Student: How does an antibody grip a helical surface that mixes greasy and aromatic side chains with charges of both signs? The target is a DUF1844 domain-containing protein from Kryptobacter tengchongensis.

Target sequence: MKSMSLFEQLVFILYTQGWEQLGKIPNPITGKIEKKLEEAKFTIDLLDMLKEKTKGNLTEDEIRFLEYSISQLKINYFFEVENERKQKSETTPQNQS

Starting antibody Fv: VH: EVQLVQSGAEVKKPGESLKISCKGSGYFFLKFDMHWVRQAPGQRLEWMGSIIAVPGIPAYNQKFKDRFVFSLDTSVSTAYLQISSLKAEDTAVYYCARFDYSDMDYWGQGTTVTVSS VL: DIQMTQSPSSVSASVGDRVTITCSASQGDSNRVNWYQQKPGKAPKLLIYHASKLESGVPSRFSGSGSGTDFTLTISSLQPEDFATYYCQYTYGGRSTFGGGTKLEIK

Predicted starting complex, target first:
Amino acid sequence: MKSMSLFEQLVFILYTQGWEQLGKIPNPITGKIEKKLEEAKFTIDLLDMLKEKTKGNLTEDEIRFLEYSISQLKINYFFEVENERKQKSETTPQNQS
Amino acid sequence: EVQLVQSGAEVKKPGESLKISCKGSGYFFLKFDMHWVRQAPGQRLEWMGSIIAVPGIPAYNQKFKDRFVFSLDTSVSTAYLQISSLKAEDTAVYYCARFDYSDMDYWGQGTTVTVSS
Amino acid sequence: DIQMTQSPSSVSASVGDRVTITCSASQGDSNRVNWYQQKPGKAPKLLIYHASKLESGVPSRFSGSGSGTDFTLTISSLQPEDFATYYCQYTYGGRSTFGGGTKLEIK
């Protein structure tokens, strides 16, 4: 059980929150799985802000975990947004009689 | 001390299934991805794919997208590789490896699988 | 997918020799290349990460260089315990590709 730095622990909290907001793990309080894509975007923005505000002040391990976390959440956020766009497109009637 | 301990050697017949375990200890299991690497006798290392510990989403090398399933039991810090419909060509040593965001810094000891009639 | 071409496939060398092994990636623009040593019956062991960084506990006779698509592992003075198979690995977006390996044998 190698400990994470406090910064890595903060990143892990936000990382896990992002996955919950993407609907991939249950909310720890309600037990429900819900997609909250606007909240997921905000969580990703927080991680991006942390990256910018800590530039030049992180260990190599800290930088890697932060960048990994951002990358994973961003990729899956875009996947979920595209899925939502497809579902909207499929449920929009074509104008035919 | 970081350790990855895999389940023991398996001898199987074609068409059967197996499940290899890889138990991690000495580190925060949820922080790292687990990767699977295959090595057939006398052959090169082959990256099979990975599984992200949170939320447990696998990613497969296209060669291994059929018949191979990665999974986790985070309550016991264990990754699994399941192979169904075994073929003779599945004879190999299967390794789990912890991925440190750029490299595989700790490896399991390997699980030898022999598939023969 | 990125392919790694590793050469030579085998090398015969004597203790004390300088040995060089190369890998070329089909594309790429980073130093995300790692080198592993594997002895018979054993799991691979990380030697070099990020093209040139020495893993803790690895002897300084091992060094790595290169960037972009071309990478080199060098053993400056071969020791008896260095007879093994060596693999390069390119990592990209959480995915990985290994080179074909180089078997280093005693002459």

Tutor: It has to cover the nonpolar groups while keeping the charged ones paired or solvated. Every structure and outcome here is computed, so experiments might tell a different story. Numbering is sequential along each chain; binder residues carry VH or VL, and unlabelled ones are the target's.

Student: The first step pairs VH P55T, in CDR-H2, with VL G94T, in CDR-L3. The proline rests on W19 and K24, while the glycine has no lasting contact. Is predicted affinity left intact?

Tutor: It actually increases, and both mutations carry forward. VH T55 lies against W19 and I25, and VL T94 grazes Q72. VH I52 gains W19, while VH V54 gains T16 but loses its backbone hydrogen bond to Y15. The loop may settle better around W19, though neither mutation can be credited alone.

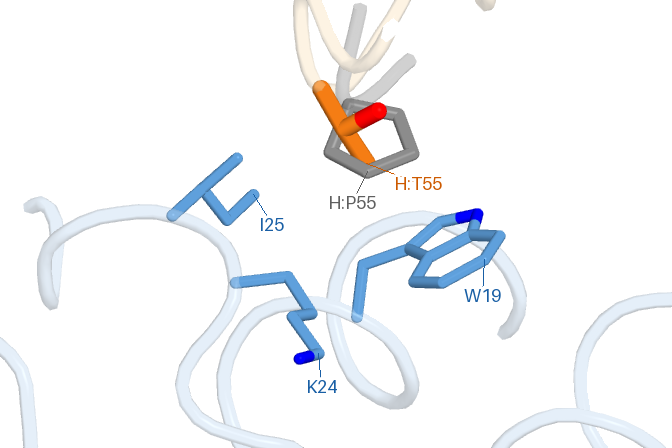
VH P55T is shown beside W19, K24 and I25, with the old side chain gray, the new one orange and target residues blue. These views use one predicted model apiece and draw its polar contacts as dashes; the discussion ignores those that don't recur across predictions.

Student: Is VH T55R, replacing that threonine against W19 and I25, predicted to improve on the best design so far?

Tutor: No, it is a large step backward, and no reliable bound arrangement emerges. A long, positive side chain may be hard to accommodate so near W19 and K24.

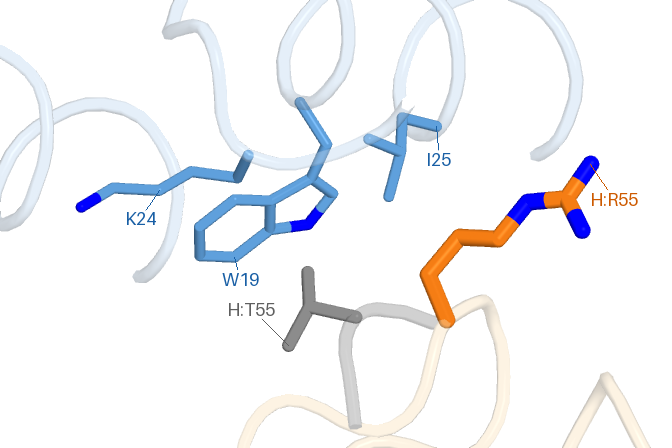
VH T55R is shown with W19, K24 and I25.

Student: Suppose we introduce VH V54L, where valine touches F12, Y15, T16 and W19. What happens to binding?

Tutor: Predicted binding stays about level, so valine remains. Leucine meets the same residues, suggesting that its extra carbon fits but adds little.

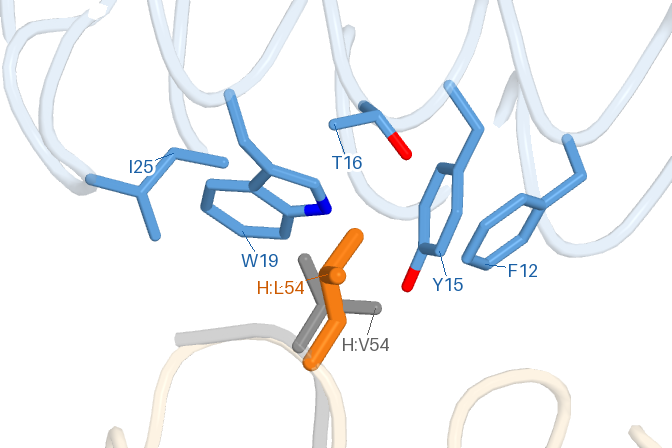
VH V54L is shown with F12, Y15, T16, W19 and I25.

Student: VH L30, in CDR-H1, leans on F12, and VH T55 on W19 and I25. Is binding preserved, improved or reduced following VH L30W with VH T55V?

Tutor: Reduced, in the model, so neither is kept. The tryptophan still touches F12, and the valine meets W19 and K24, but VH V54 loses F12 and T16. The bulky ring might displace it, although the mutations' effects cannot be separated.

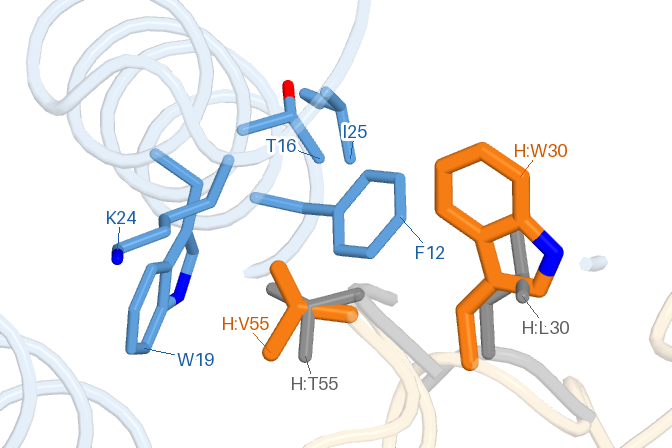
VH T55V and VH L30W are shown with F12, T16, W19, K24 and I25.

Student: Does VH T55A, trimming the side chain that meets W19 and I25, leave affinity intact?

Tutor: Yes, predicted affinity is essentially intact, and threonine stays. Alanine keeps W19 and lets go of I25, so neither that contact nor the hydroxyl seems essential.

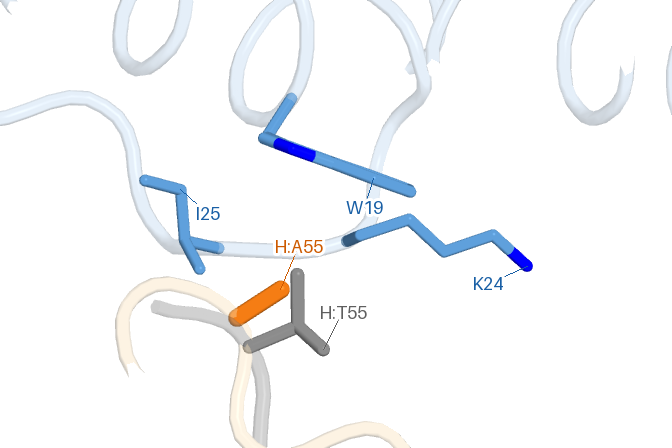
VH T55A is shown with W19, K24 and I25.

Student: In CDR-H3, VH Y101 lies against R64, F65 and Y68. Is VH Y101N expected to be an improvement?

Tutor: No, it is roughly equal and is not adopted. Asparagine gives up F65, retains R64 and Y68, and hydrogen-bonds to the backbone of R64. That bond may compensate for the missing ring.

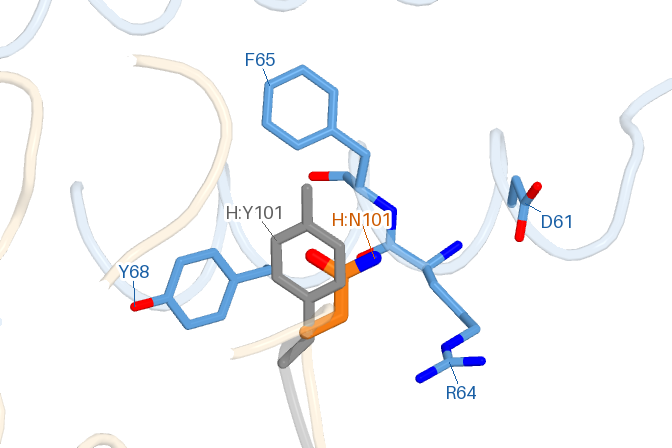
VH Y101N is shown with D61, R64, F65 and Y68.

Student: What happens with VH D33Y and VH T55F together? The CDR-H1 aspartate hydrogen-bonds to Y68, and the threonine touches W19 and I25.

Tutor: Predicted binding falls sharply, with no trustworthy placement on the target, and both are dropped. Crowding at position 55 would fit the arginine result, but replacing the aspartate could also be responsible.

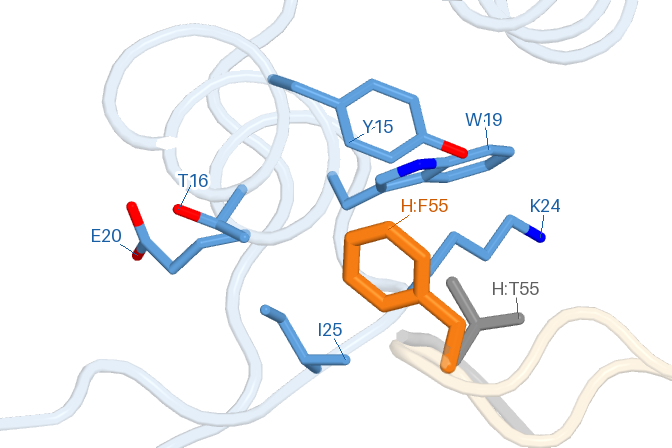
VH T55F is laid onto the earlier design's pose, near Y15, T16, W19, E20, K24 and I25.

Student: VH D100, in CDR-H3, has a salt bridge and a backbone hydrogen bond with R64. Does VH D100N preserve, improve or reduce binding?

Tutor: It improves predicted binding greatly, giving a new best design so far. The salt bridge goes, the backbone bond stays, and VL T94 now touches Y68. The aspartate sits near D61 in the starting design, so a neutral amide may relieve repulsion and cost less to bury.

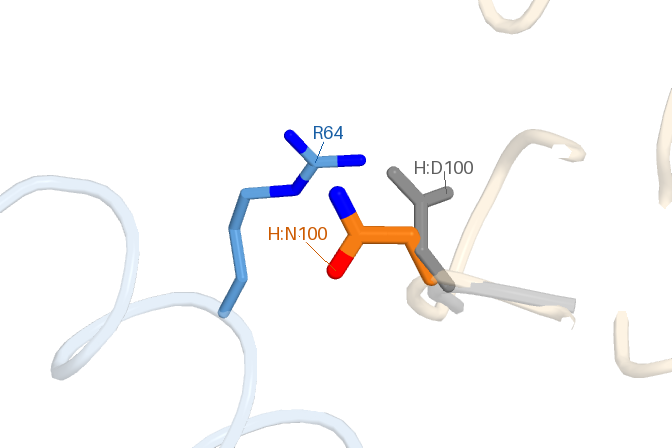
VH D100N is shown with R64.

Student: VH F28, in CDR-H1, covers M4 and F12 and makes a backbone hydrogen bond to S3. VH D103, in CDR-H3, forms a salt bridge with R64. Does affinity survive VH F28N with VH D103W?

Tutor: No, predicted affinity drops, and both are set aside. Asparagine only brushes M4 and F12. Tryptophan lies against R64, which loses the salt bridge and its contacts with VH S102 and VL Y49. Either lost nonpolar cover or lost polar pairing could explain the drop.

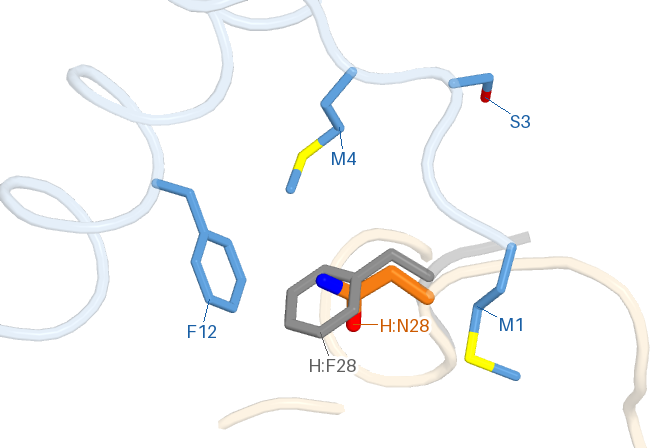
VH F28N is shown with M1, S3, M4 and F12.

Student: VH N100 has that backbone bond to R64. Would VH N100I beat the best design so far?

Tutor: No, it is a predicted step backward. Isoleucine touches R64, F65 and Y68, but the backbone bond disappears, as do the contacts of VH Y101 and VH S102 with R64. Neutrality alone seems insufficient: a branched, greasy side chain may distort the loop.

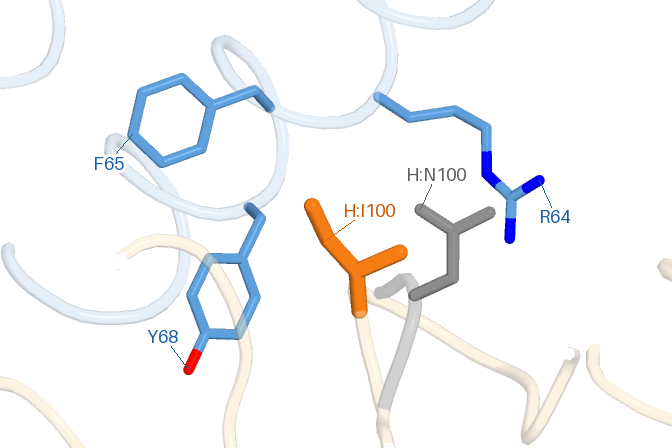
VH N100I is shown with R64, F65 and Y68.

Student: Take VH F28M with VH Y101W, replacing the ring on M4 and F12 and the ring on R64, F65 and Y68. What happens?

Tutor: Computed binding decreases steeply, so neither stays. Both new side chains reach the old partners, yet VH V54 loses W19, VH N100 its bond to R64, and VL T94 its contact with Y68. The whole binder may shift, though which mutation drives that is unclear.

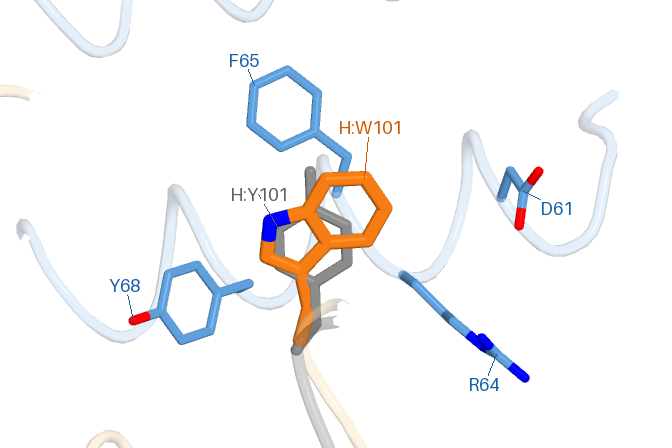
VH Y101W is shown with D61, R64, F65 and Y68.

Student: With VH F28L alone, at that same spot by S3, M4 and F12, is binding preserved, improved or reduced?

Tutor: The prediction is reduced binding, so phenylalanine remains. Leucine holds M4 but loses F12 and the backbone bond to S3. An aromatic ring probably spans this patch best, consistent with the designs carrying asparagine or methionine here.

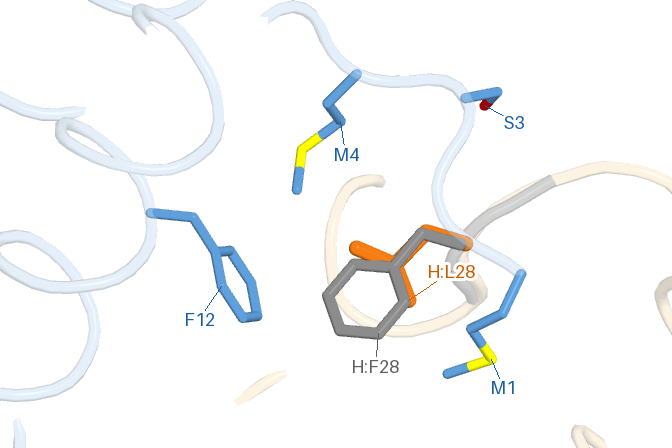
VH F28L is shown with M1, S3, M4 and F12.

Student: VL G93, in CDR-L3, has no consistent contact with the target. Does VL G93L leave affinity intact?

Tutor: Predicted affinity actually rises, and this becomes the best design so far. Leucine settles against Y68, S71, Q72 and I75, while VL T94 releases Y68. It likely covers helix surface that glycine leaves bare.

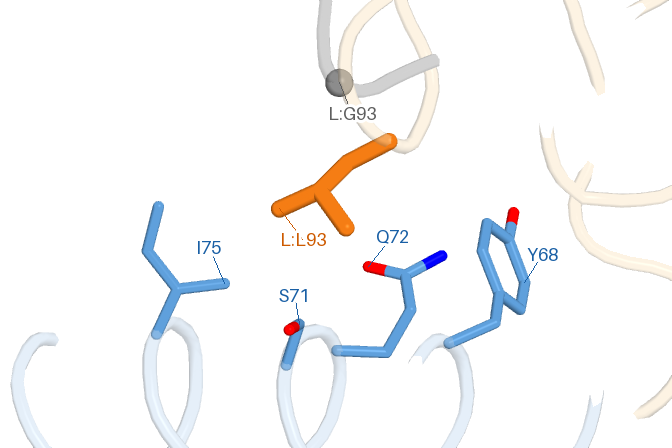
VL G93L is shown with Y68, S71, Q72 and I75.

Student: The framework residue VL Y49 hydrogen-bonds to E60 and rests on R64. Is VL Y49D predicted to be an improvement?

Tutor: No, it is about equal, and tyrosine stays. Aspartate forms a salt bridge with R64, and VL H50 gains a hydrogen bond there. However, VH N100 loses its bond, and positive VL K53 ends up near R64. The gains and losses may cancel.

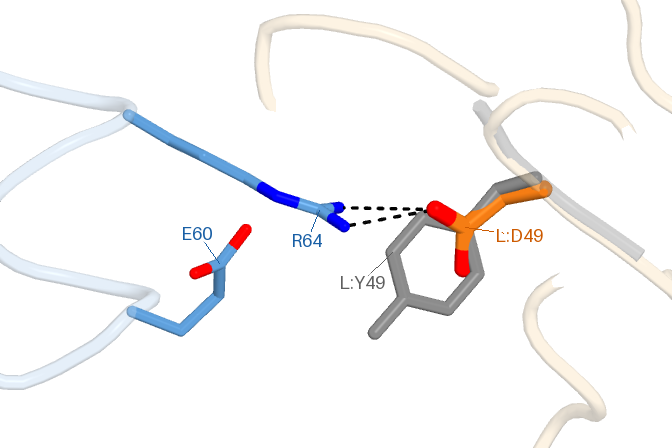
VL Y49D is shown with E60 and R64.

Student: VH F99, in CDR-H3, touches Y68. What does VH F99L do to binding?

Tutor: Modelled binding stays put, and phenylalanine is retained. Leucine also reaches Y68, suggesting that this contact needs no aromatic ring.

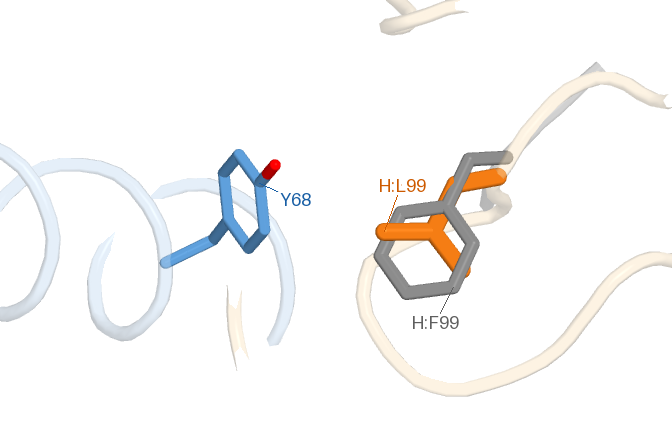
VH F99L is shown with Y68.

Student: In the same loop, VH S102 hydrogen-bonds to R64, and VH D103 pairs with its charge. Is binding preserved, improved or reduced following VH S102R with VH D103A?

Tutor: Reduced, by prediction, so both are discarded. Arginine forms a salt bridge with E67 but presses against the like-charged R64, and alanine makes no lasting contact. The bonds from VH N100 to R64 and VL Y49 to E60 also vanish. Together, the mutations probably leave R64 in overly positive surroundings.

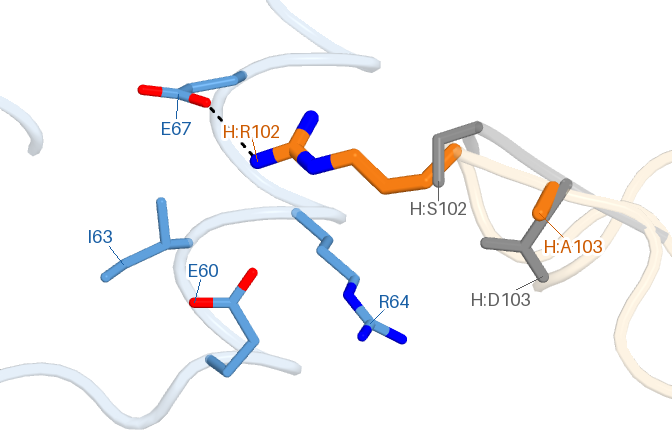
VH S102R and VH D103A are shown with E60, I63, R64 and E67.

Student: Which design is best overall?

Tutor: The one carrying VH P55T, VH D100N, VL G93L and VL G94T. It is predicted to bind far better than the start, with a confidently modelled interface.

Final sequence: VH: EVQLVQSGAEVKKPGESLKISCKGSGYFFLKFDMHWVRQAPGQRLEWMGSIIAVTGIPAYNQKFKDRFVFSLDTSVSTAYLQISSLKAEDTAVYYCARFNYSDMDYWGQGTTVTVSS VL: DIQMTQSPSSVSASVGDRVTITCSASQGDSNRVNWYQQKPGKAPKLLIYHASKLESGVPSRFSGSGSGTDFTLTISSLQPEDFATYYCQYTYLTRSTFGGGTKLEIK

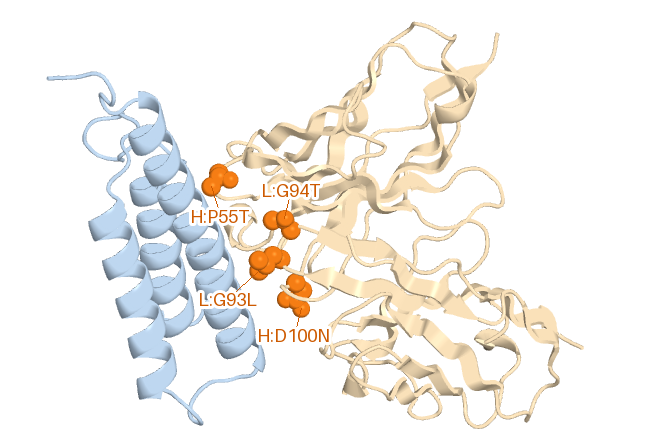
The final complex is shown with the target pale blue, the binder pale orange and the side chains that differ from the start as orange spheres.

Student: So what does this target want from a binder?

Tutor: The predictions favor nonpolar cover in distinct places: an aromatic ring at VH 28 over M4 and F12, valine or leucine at VH 54 and a small residue at VH 55 beside W19, and leucine at VL 93 against Y68 through I75. VH 99 accepts phenylalanine or leucine, and VH 101 tyrosine or asparagine.

Around R64 they favor polar partners, with neutral asparagine at VH 100 and the serine and aspartate retained at VH 102 and 103. VH K31 pairs with E8, VH D33 with Y68, and VL K53 with E60, though none is varied alone.

They disfavor arginine at VH 55, leucine at VH 28, and aspartate or isoleucine at VH 100. Less certainly, since the evidence comes from paired mutations, they argue against larger rings at VH 30, 33, 55 and 101, and against added positive charge beside R64.